# Substitutions in a minibinder against a Hymenoscyphus RlpA-like protein

The target was the RlpA-like protein double-psi beta-barrel domain-containing protein from Hymenoscyphus.

Target sequence: MQFPECILATLALSLPLASAFSGKATFYEPNGLGSCGQQLTADSGTVALSRSHDGNCGRTVRVNLNGRSVTAKVADACSGCVSDGIDLTKSKFLELGGNTGTASLSVSWDFV

Starting minibinder: SLRRLRRSFRKYKRLKRRVNRFLRKFKKKAPGSVADVNSAESYMKLADRAYKDGLKEALDFYYDKTKAQYKYMQKEYRKL

All structures and outcomes below were computed, so each comparison reflects a prediction and not a laboratory measurement.

## Around the target's Thr26–Tyr28 strand

Ser39Arg, in helix 2 of the starting binder, made predicted binding stronger. The serine had only grazed target Tyr28, Asp76 and Ala77. The longer, positively charged arginine formed salt bridges with target Asp76 and Asp87, hydrogen-bonded to Tyr28 and the Ala77 backbone, and packed against Tyr28 and Cys78. Reaching these acidic residues probably outweighed the loss of binder Lys65's salt bridge to Asp87 and binder Tyr72's packing on target Arg51. This variant became the parent, the best design so far and the basis for further substitutions.

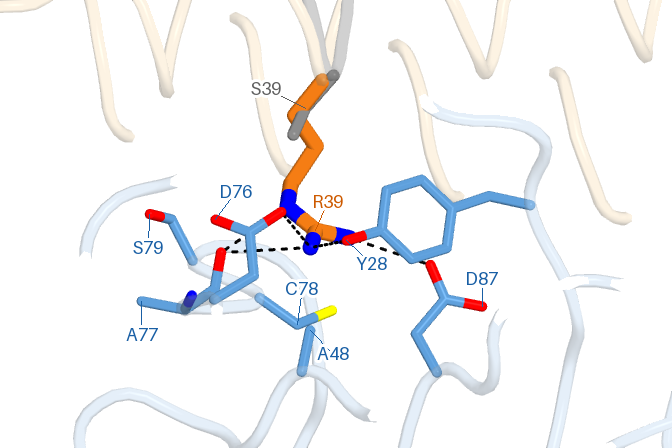
Ser39Arg near target Tyr28, Asp76, Ala77 and Asp87, with the old side chain in gray, the new one in orange and target residues in blue. Each close-up shows one of several predicted models, with close polar atoms joined by dashes; the text follows the consensus of the predictions, so the two can differ.

Lys65Gln, in helix 3, came out behind in the prediction and was dropped. The lysine had packed against and hydrogen-bonded to target Thr26, whereas the shorter, neutral glutamine only brushed target Cys78 and Gly80. Binder Tyr72 regained its packing on target Arg51. Glutamine may have offered too little to replace the lysine's contacts in this parent, although the cause was uncertain.

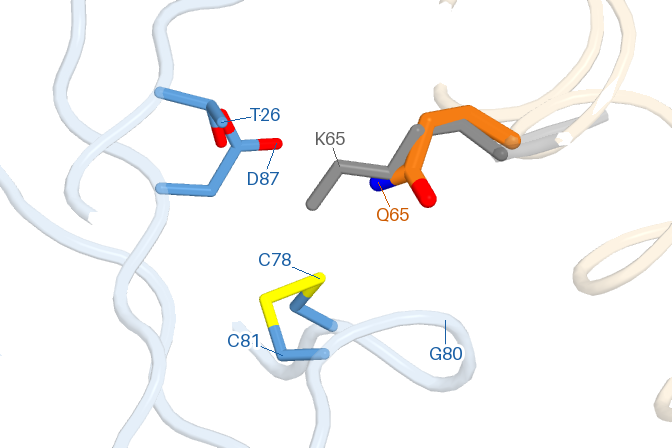
Lys65Gln with target Thr26, Cys78, Gly80 and Asp87.

Tyr62Trp was predicted to be tolerated, with no clear gain, and the parent kept its tyrosine. A hydrogen bond from this helix 3 position to the backbone of target Phe27 gave way to packing against the same residue, while binder Gln69 gained a hydrogen bond to target Ser79. These changes may have roughly cancelled.

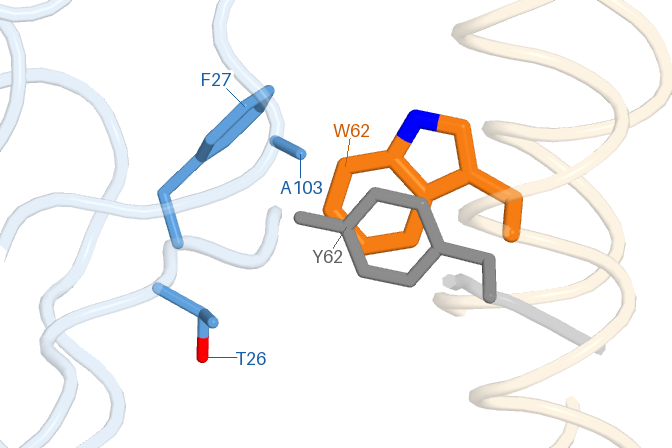
Tyr62Trp beside target Thr26, Phe27 and Ala103.

## The binding face of helix 2

With Ala35Gly, the modelled interaction became much weaker, and the variant was rejected. The alanine had packed against target Gly34 and Ser35; with glycine, the binder could not be placed reliably on the target. Glycine lacks the methyl group and also makes a helix more flexible, so lost packing, a less stable helix or both could have been responsible.

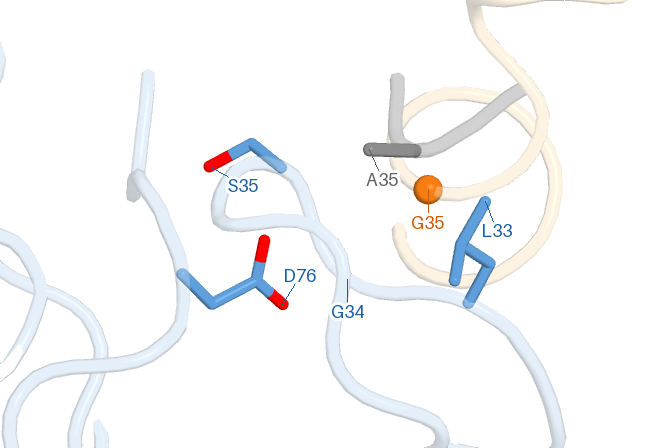
Ala35Gly next to target Leu33, Gly34 and Ser35.

Tyr43Ile underperformed in silico and was not kept. The tyrosine had hydrogen-bonded to target Asp87, but isoleucine, shorter and without a polar group, made no persistent contact. Binder Arg39 also lost its interactions with target Tyr28 and Asp76, suggesting that the tyrosine helped position it. New packing of binder Val34 on target Leu33, and restored contacts from binder Lys65 and Tyr72, evidently did not compensate.

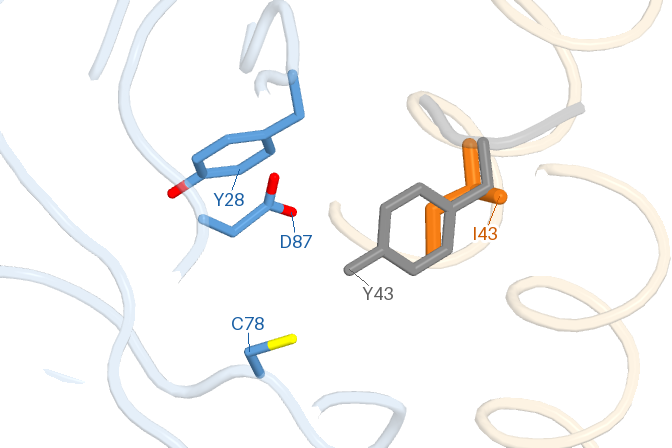
Ser-free view of Tyr43Ile with target Tyr28, Cys78 and Asp87.

Ser42Phe was predicted to be severely damaging and was discarded. The small serine had hydrogen-bonded to the backbone of target Glu29, and the phenylalanine variant yielded no trustworthy binding arrangement. A bulky ring probably could not fit where the helix ran so close to the target's main chain.

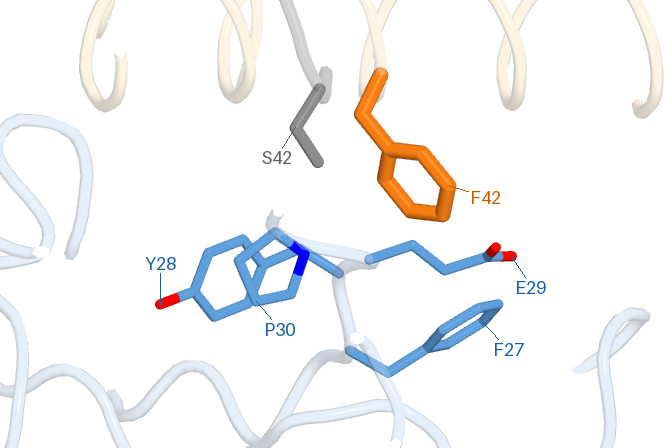
Ser42Phe facing target Tyr28, Glu29 and Pro30.

## Near target Ser79, Glu29 and Thr26

Gln69Glu, in helix 3, made predicted binding much stronger. The glutamine had lain at the margin of target Ser79 and Gly80. Glutamate packed against Ser79 and hydrogen-bonded to both its side chain and its backbone, plausibly because a carboxylate is a good acceptor for hydroxyl and amide groups.

Binder Arg39 shifted as well. It gained a hydrogen bond to target Ser35 and packing on Asp76, and came near the like-charged Arg51, while giving up its Tyr28 hydrogen bond, Cys78 packing and Asp87 salt bridge. The benefit may therefore have extended beyond position 69. Ser39Arg/Gln69Glu became the parent.

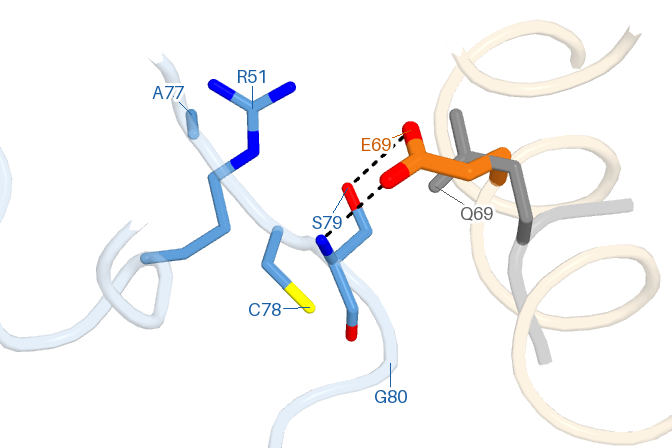
Gln69Glu with target Arg51, Cys78, Ser79 and Gly80.

Predicted binding was weaker with Leu46Asn, which was set aside. The leucine in helix 2 had packed against target Tyr28 and Glu29, but the smaller, polar asparagine made only glancing contact with Glu29. Binder Ala68 also lost its packing on target Ser79. The leucine's nonpolar surface and shape probably suited this patch better.

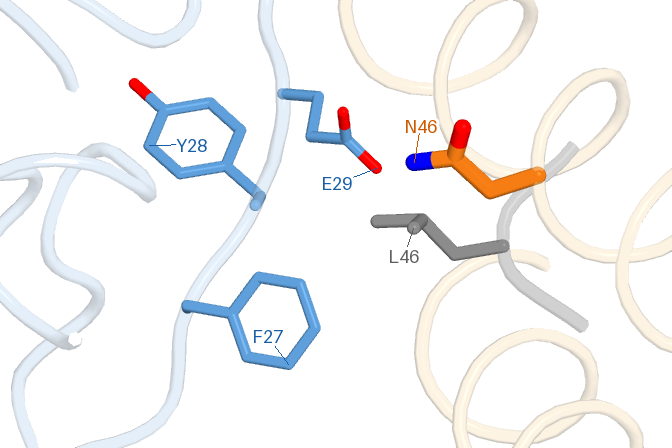
Leu46Asn over target Phe27, Tyr28 and Glu29.

Arg49Lys left the modelled interaction about the same and was not adopted. The arginine, also in helix 2, had formed a salt bridge with target Glu29 while lying near the positively charged target Lys90. Lysine made no lasting contact. Attraction and repulsion may have offset each other, leaving little to lose.

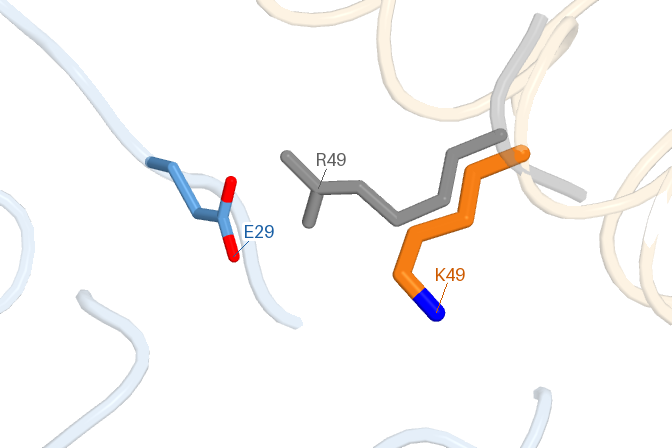
Arg49Lys near target Glu29.

Lys65Leu was predicted to be tolerated but did not displace the parent. In this background, the lysine packed against and hydrogen-bonded to target Thr26 and again formed a salt bridge with target Asp87. Leucine gave up all of this and packed against target Gly80, so nonpolar contact with the neighbouring loop may have been an adequate replacement.

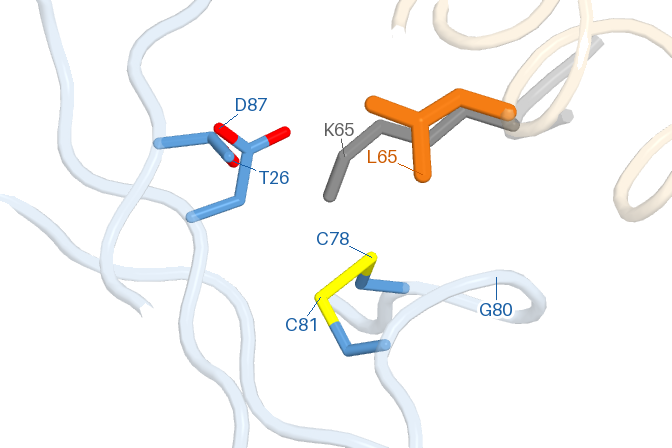
Lys65Leu among target Thr26, Gly80, Cys81 and Asp87.

Lys65His likewise came out level in the prediction, and lysine stayed. Histidine lost the same interactions and also rested against target Gly80. The lysine's polar contacts thus appeared dispensable in this parent. Glutamine's poorer showing might have reflected its slight contact with Gly80, but it had been tested before Glu69 was present, so the comparison was indirect.

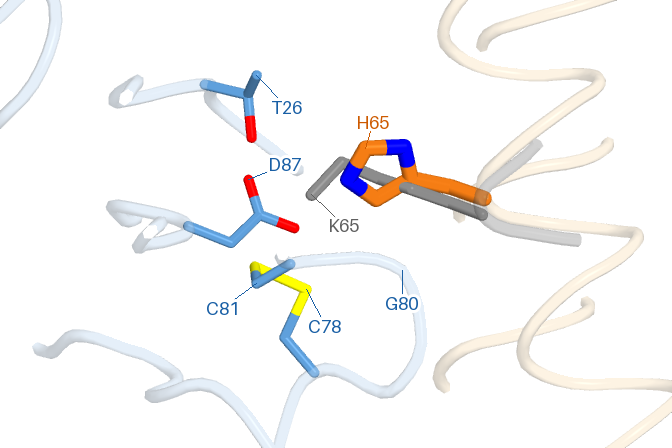
Lys65His with target Thr26, Cys78, Gly80 and Asp87.

## Helix 2 from position 39 to 46

The reversion Arg39Ser fell far behind in the prediction and was rejected. The parent's arginine formed a salt bridge with target Asp76, hydrogen-bonded to Ser35 and the Ala77 backbone, and packed against Asp76 and Ala77. With serine, no dependable complex emerged. Glu69 was apparently unable to hold the interface without the arginine, despite the latter's proximity to target Arg51.

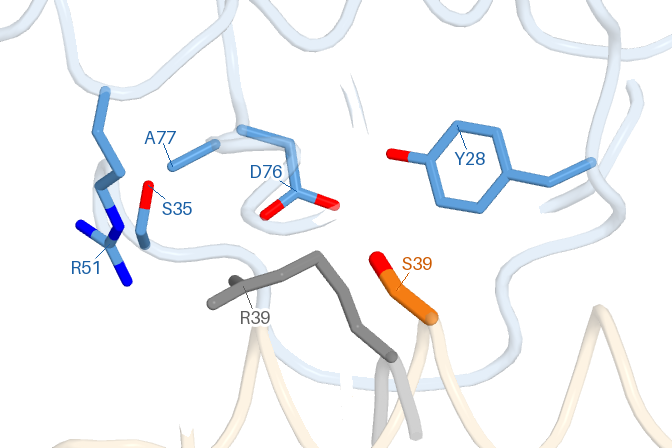
Arg39Ser with target Ser35, Arg51, Asp76 and Ala77.

Ser42Val made predicted binding far weaker and was also dropped. Valine has no hydroxyl to reproduce the serine's hydrogen bond to the target Glu29 backbone, and the binder's placement became uncertain. Although much smaller than phenylalanine, valine branches close to the main chain and may still have crowded this site.

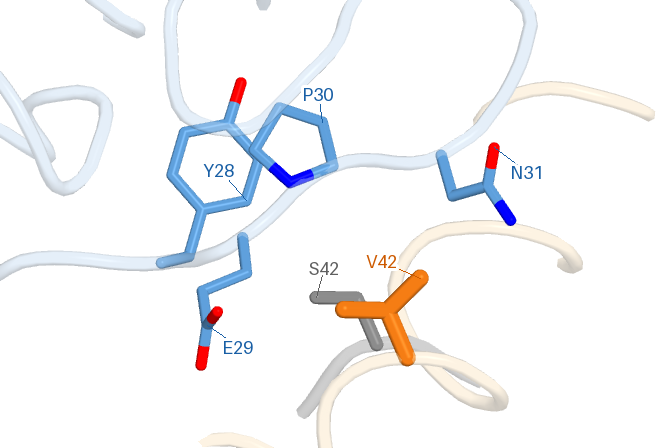
Ser42Val beside target Tyr28, Glu29, Pro30 and Asn31.

Arg39Gln underperformed by a wide margin in silico, so the arginine remained. Glutamine can form hydrogen bonds, but it is shorter and cannot make the salt bridge to target Asp76. As with serine, the prediction did not settle on a credible complex. Together, these variants suggested that the position needed arginine's reach, its charge or both.

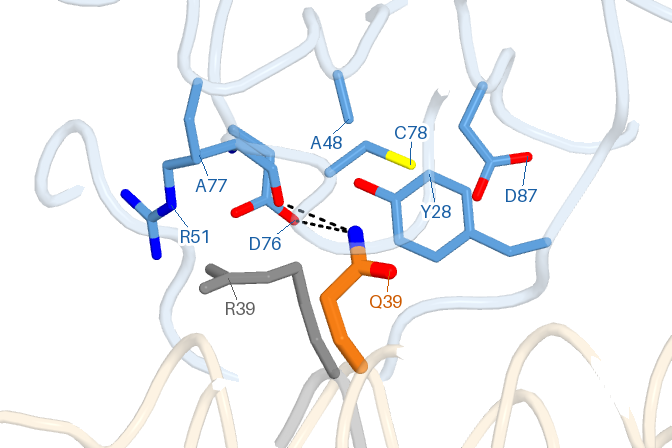
Arg39Gln near target Tyr28, Asp76, Ala77 and Asp87.

The modelled interaction weakened with Leu46Trp, which was not carried forward. Tryptophan kept the packing on target Glu29 but exchanged Tyr28 for Phe27. Binder Arg49 was no longer close to target Lys90, yet binder Ala68 lost its contact with target Ser79. Asparagine had also lost the Tyr28 and Ser79 packing, which suggested that leucine's particular fit mattered more than hydrophobic bulk.

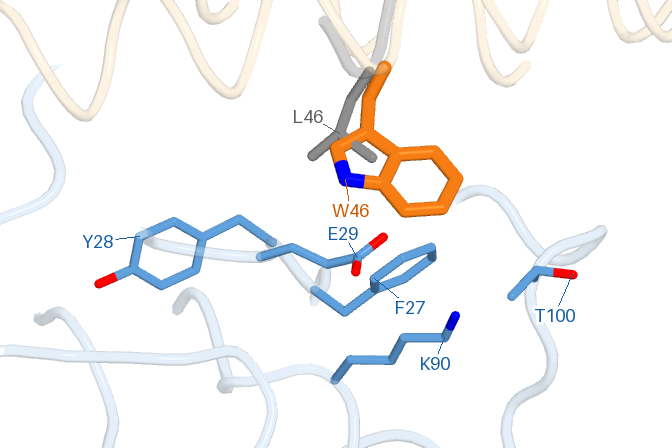
Leu46Trp with target Phe27, Tyr28, Glu29 and Lys90.

## Near target Gly80, Ala103 and Tyr28

Ala68Phe was predicted to be damaging, and the parent was retained. The alanine in helix 3 had packed against target Ser79, whereas the phenylalanine lay against Gly80. The larger ring may have fitted this loop less well, but the contacts did not clearly explain the decline.

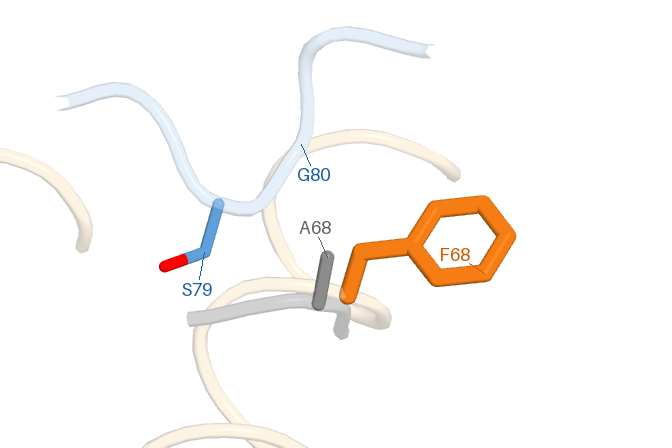
Ala68Phe against target Ser79 and Gly80.

Phe61Asn, also in helix 3, outperformed the parent in silico. The phenylalanine had packed against target Lys24, Ala103 and Ser104. Asparagine replaced this packing with a hydrogen bond to the Ala103 backbone, and binder Lys65 lost its salt bridge to target Asp87. A small amide probably suited this fairly polar edge better than an aromatic ring. Ser39Arg/Phe61Asn/Gln69Glu became the parent.

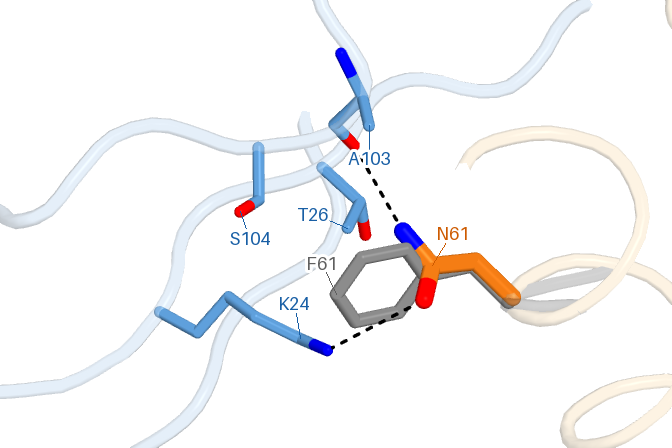
Phe61Asn with target Lys24, Thr26, Ala103 and Ser104.

Tyr43Arg gave weaker predicted binding and was discarded. The tyrosine had packed against target Tyr28 and hydrogen-bonded to Asp87, while arginine made only a salt bridge with Asp87. Binder Lys65 gained packing on target Gly80, but binder Tyr62 lost its hydrogen bond to the target Phe27 backbone and binder Ala68 its contact with target Ser79. As with isoleucine, the effects spread to other residues, suggesting that the tyrosine helped seat the binder.

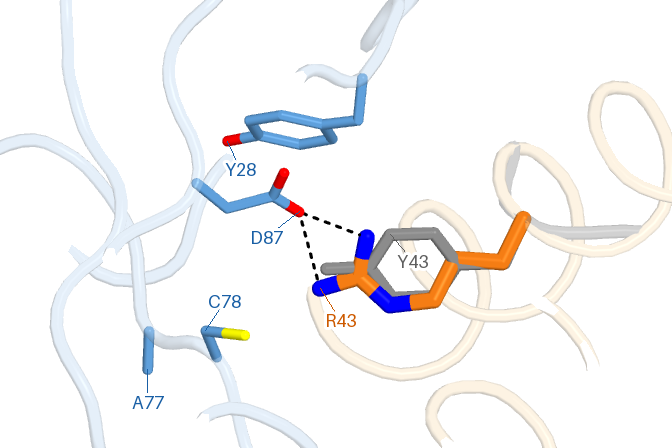
Tyr43Arg near target Tyr28, Cys78 and Asp87.

With Ser42His, the modelled interaction was far weaker, and the serine was kept. Histidine preserved a hydrogen bond to the backbone of target Glu29 and added packing against Tyr28 and Glu29, so the contacts alone did not account for the result. Alongside the phenylalanine and valine variants, it pointed to limited space as the likely constraint.

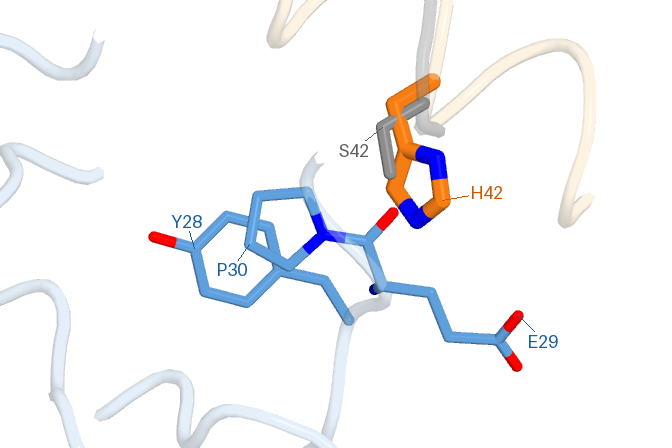
Ser42His facing target Tyr28, Glu29 and Pro30.

## The resulting interface

The best design overall was Ser39Arg/Phe61Asn/Gln69Glu. Its predicted binding was much stronger than that of the starting binder, and its interface was modelled with confidence.

Final sequence: SLRRLRRSFRKYKRLKRRVNRFLRKFKKKAPGSVADVNRAESYMKLADRAYKDGLKEALDNYYDKTKAEYKYMQKEYRKL

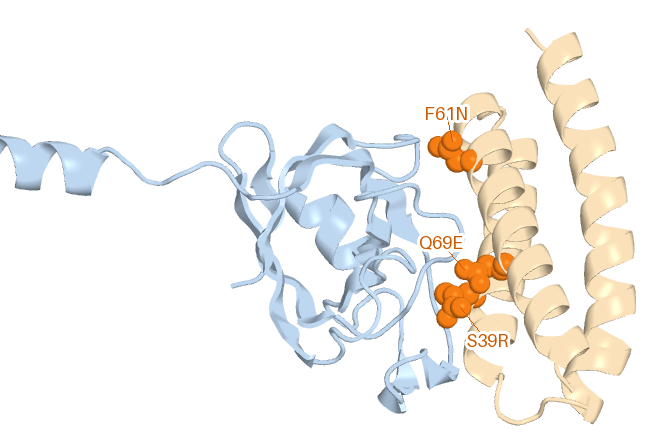
The whole final complex, with the target in pale blue, the binder in pale orange and the side chains that differ from the start as orange spheres.

On binder helix 2, the predictions favored a long, positively charged arginine at position 39, reaching target Asp76 and the Ala77 backbone. They also favored small residues where the helix approached the target closely: Ala35 against target Gly34 and Ser35, and Ser42 at the target Glu29 backbone. The preferred residues over target Tyr28 were Tyr43, combining an aromatic ring with a hydrogen bond to target Asp87, and the medium-sized, nonpolar Leu46.

On helix 3, the predictions favored hydrogen bonding to target loops, through a glutamate at position 69 for Ser79 and an asparagine at position 61 for the Ala103 backbone, with a small alanine at position 68. There was more latitude at positions 49, 62 and 65, although glutamine at 65 underperformed in an earlier parent. Binder Asp36, paired with target Arg51, and binder Asn38, bonded to the target Leu33 backbone, persisted from the start but were never varied.

The predictions argued most strongly against glycine at position 35, a shorter neutral residue at 39 and a larger side chain at 42. They also disfavored isoleucine or arginine at 43, asparagine or tryptophan at 46 and phenylalanine at 68. Overall, they favored side chains matched to the space and polar groups of each site over added bulk.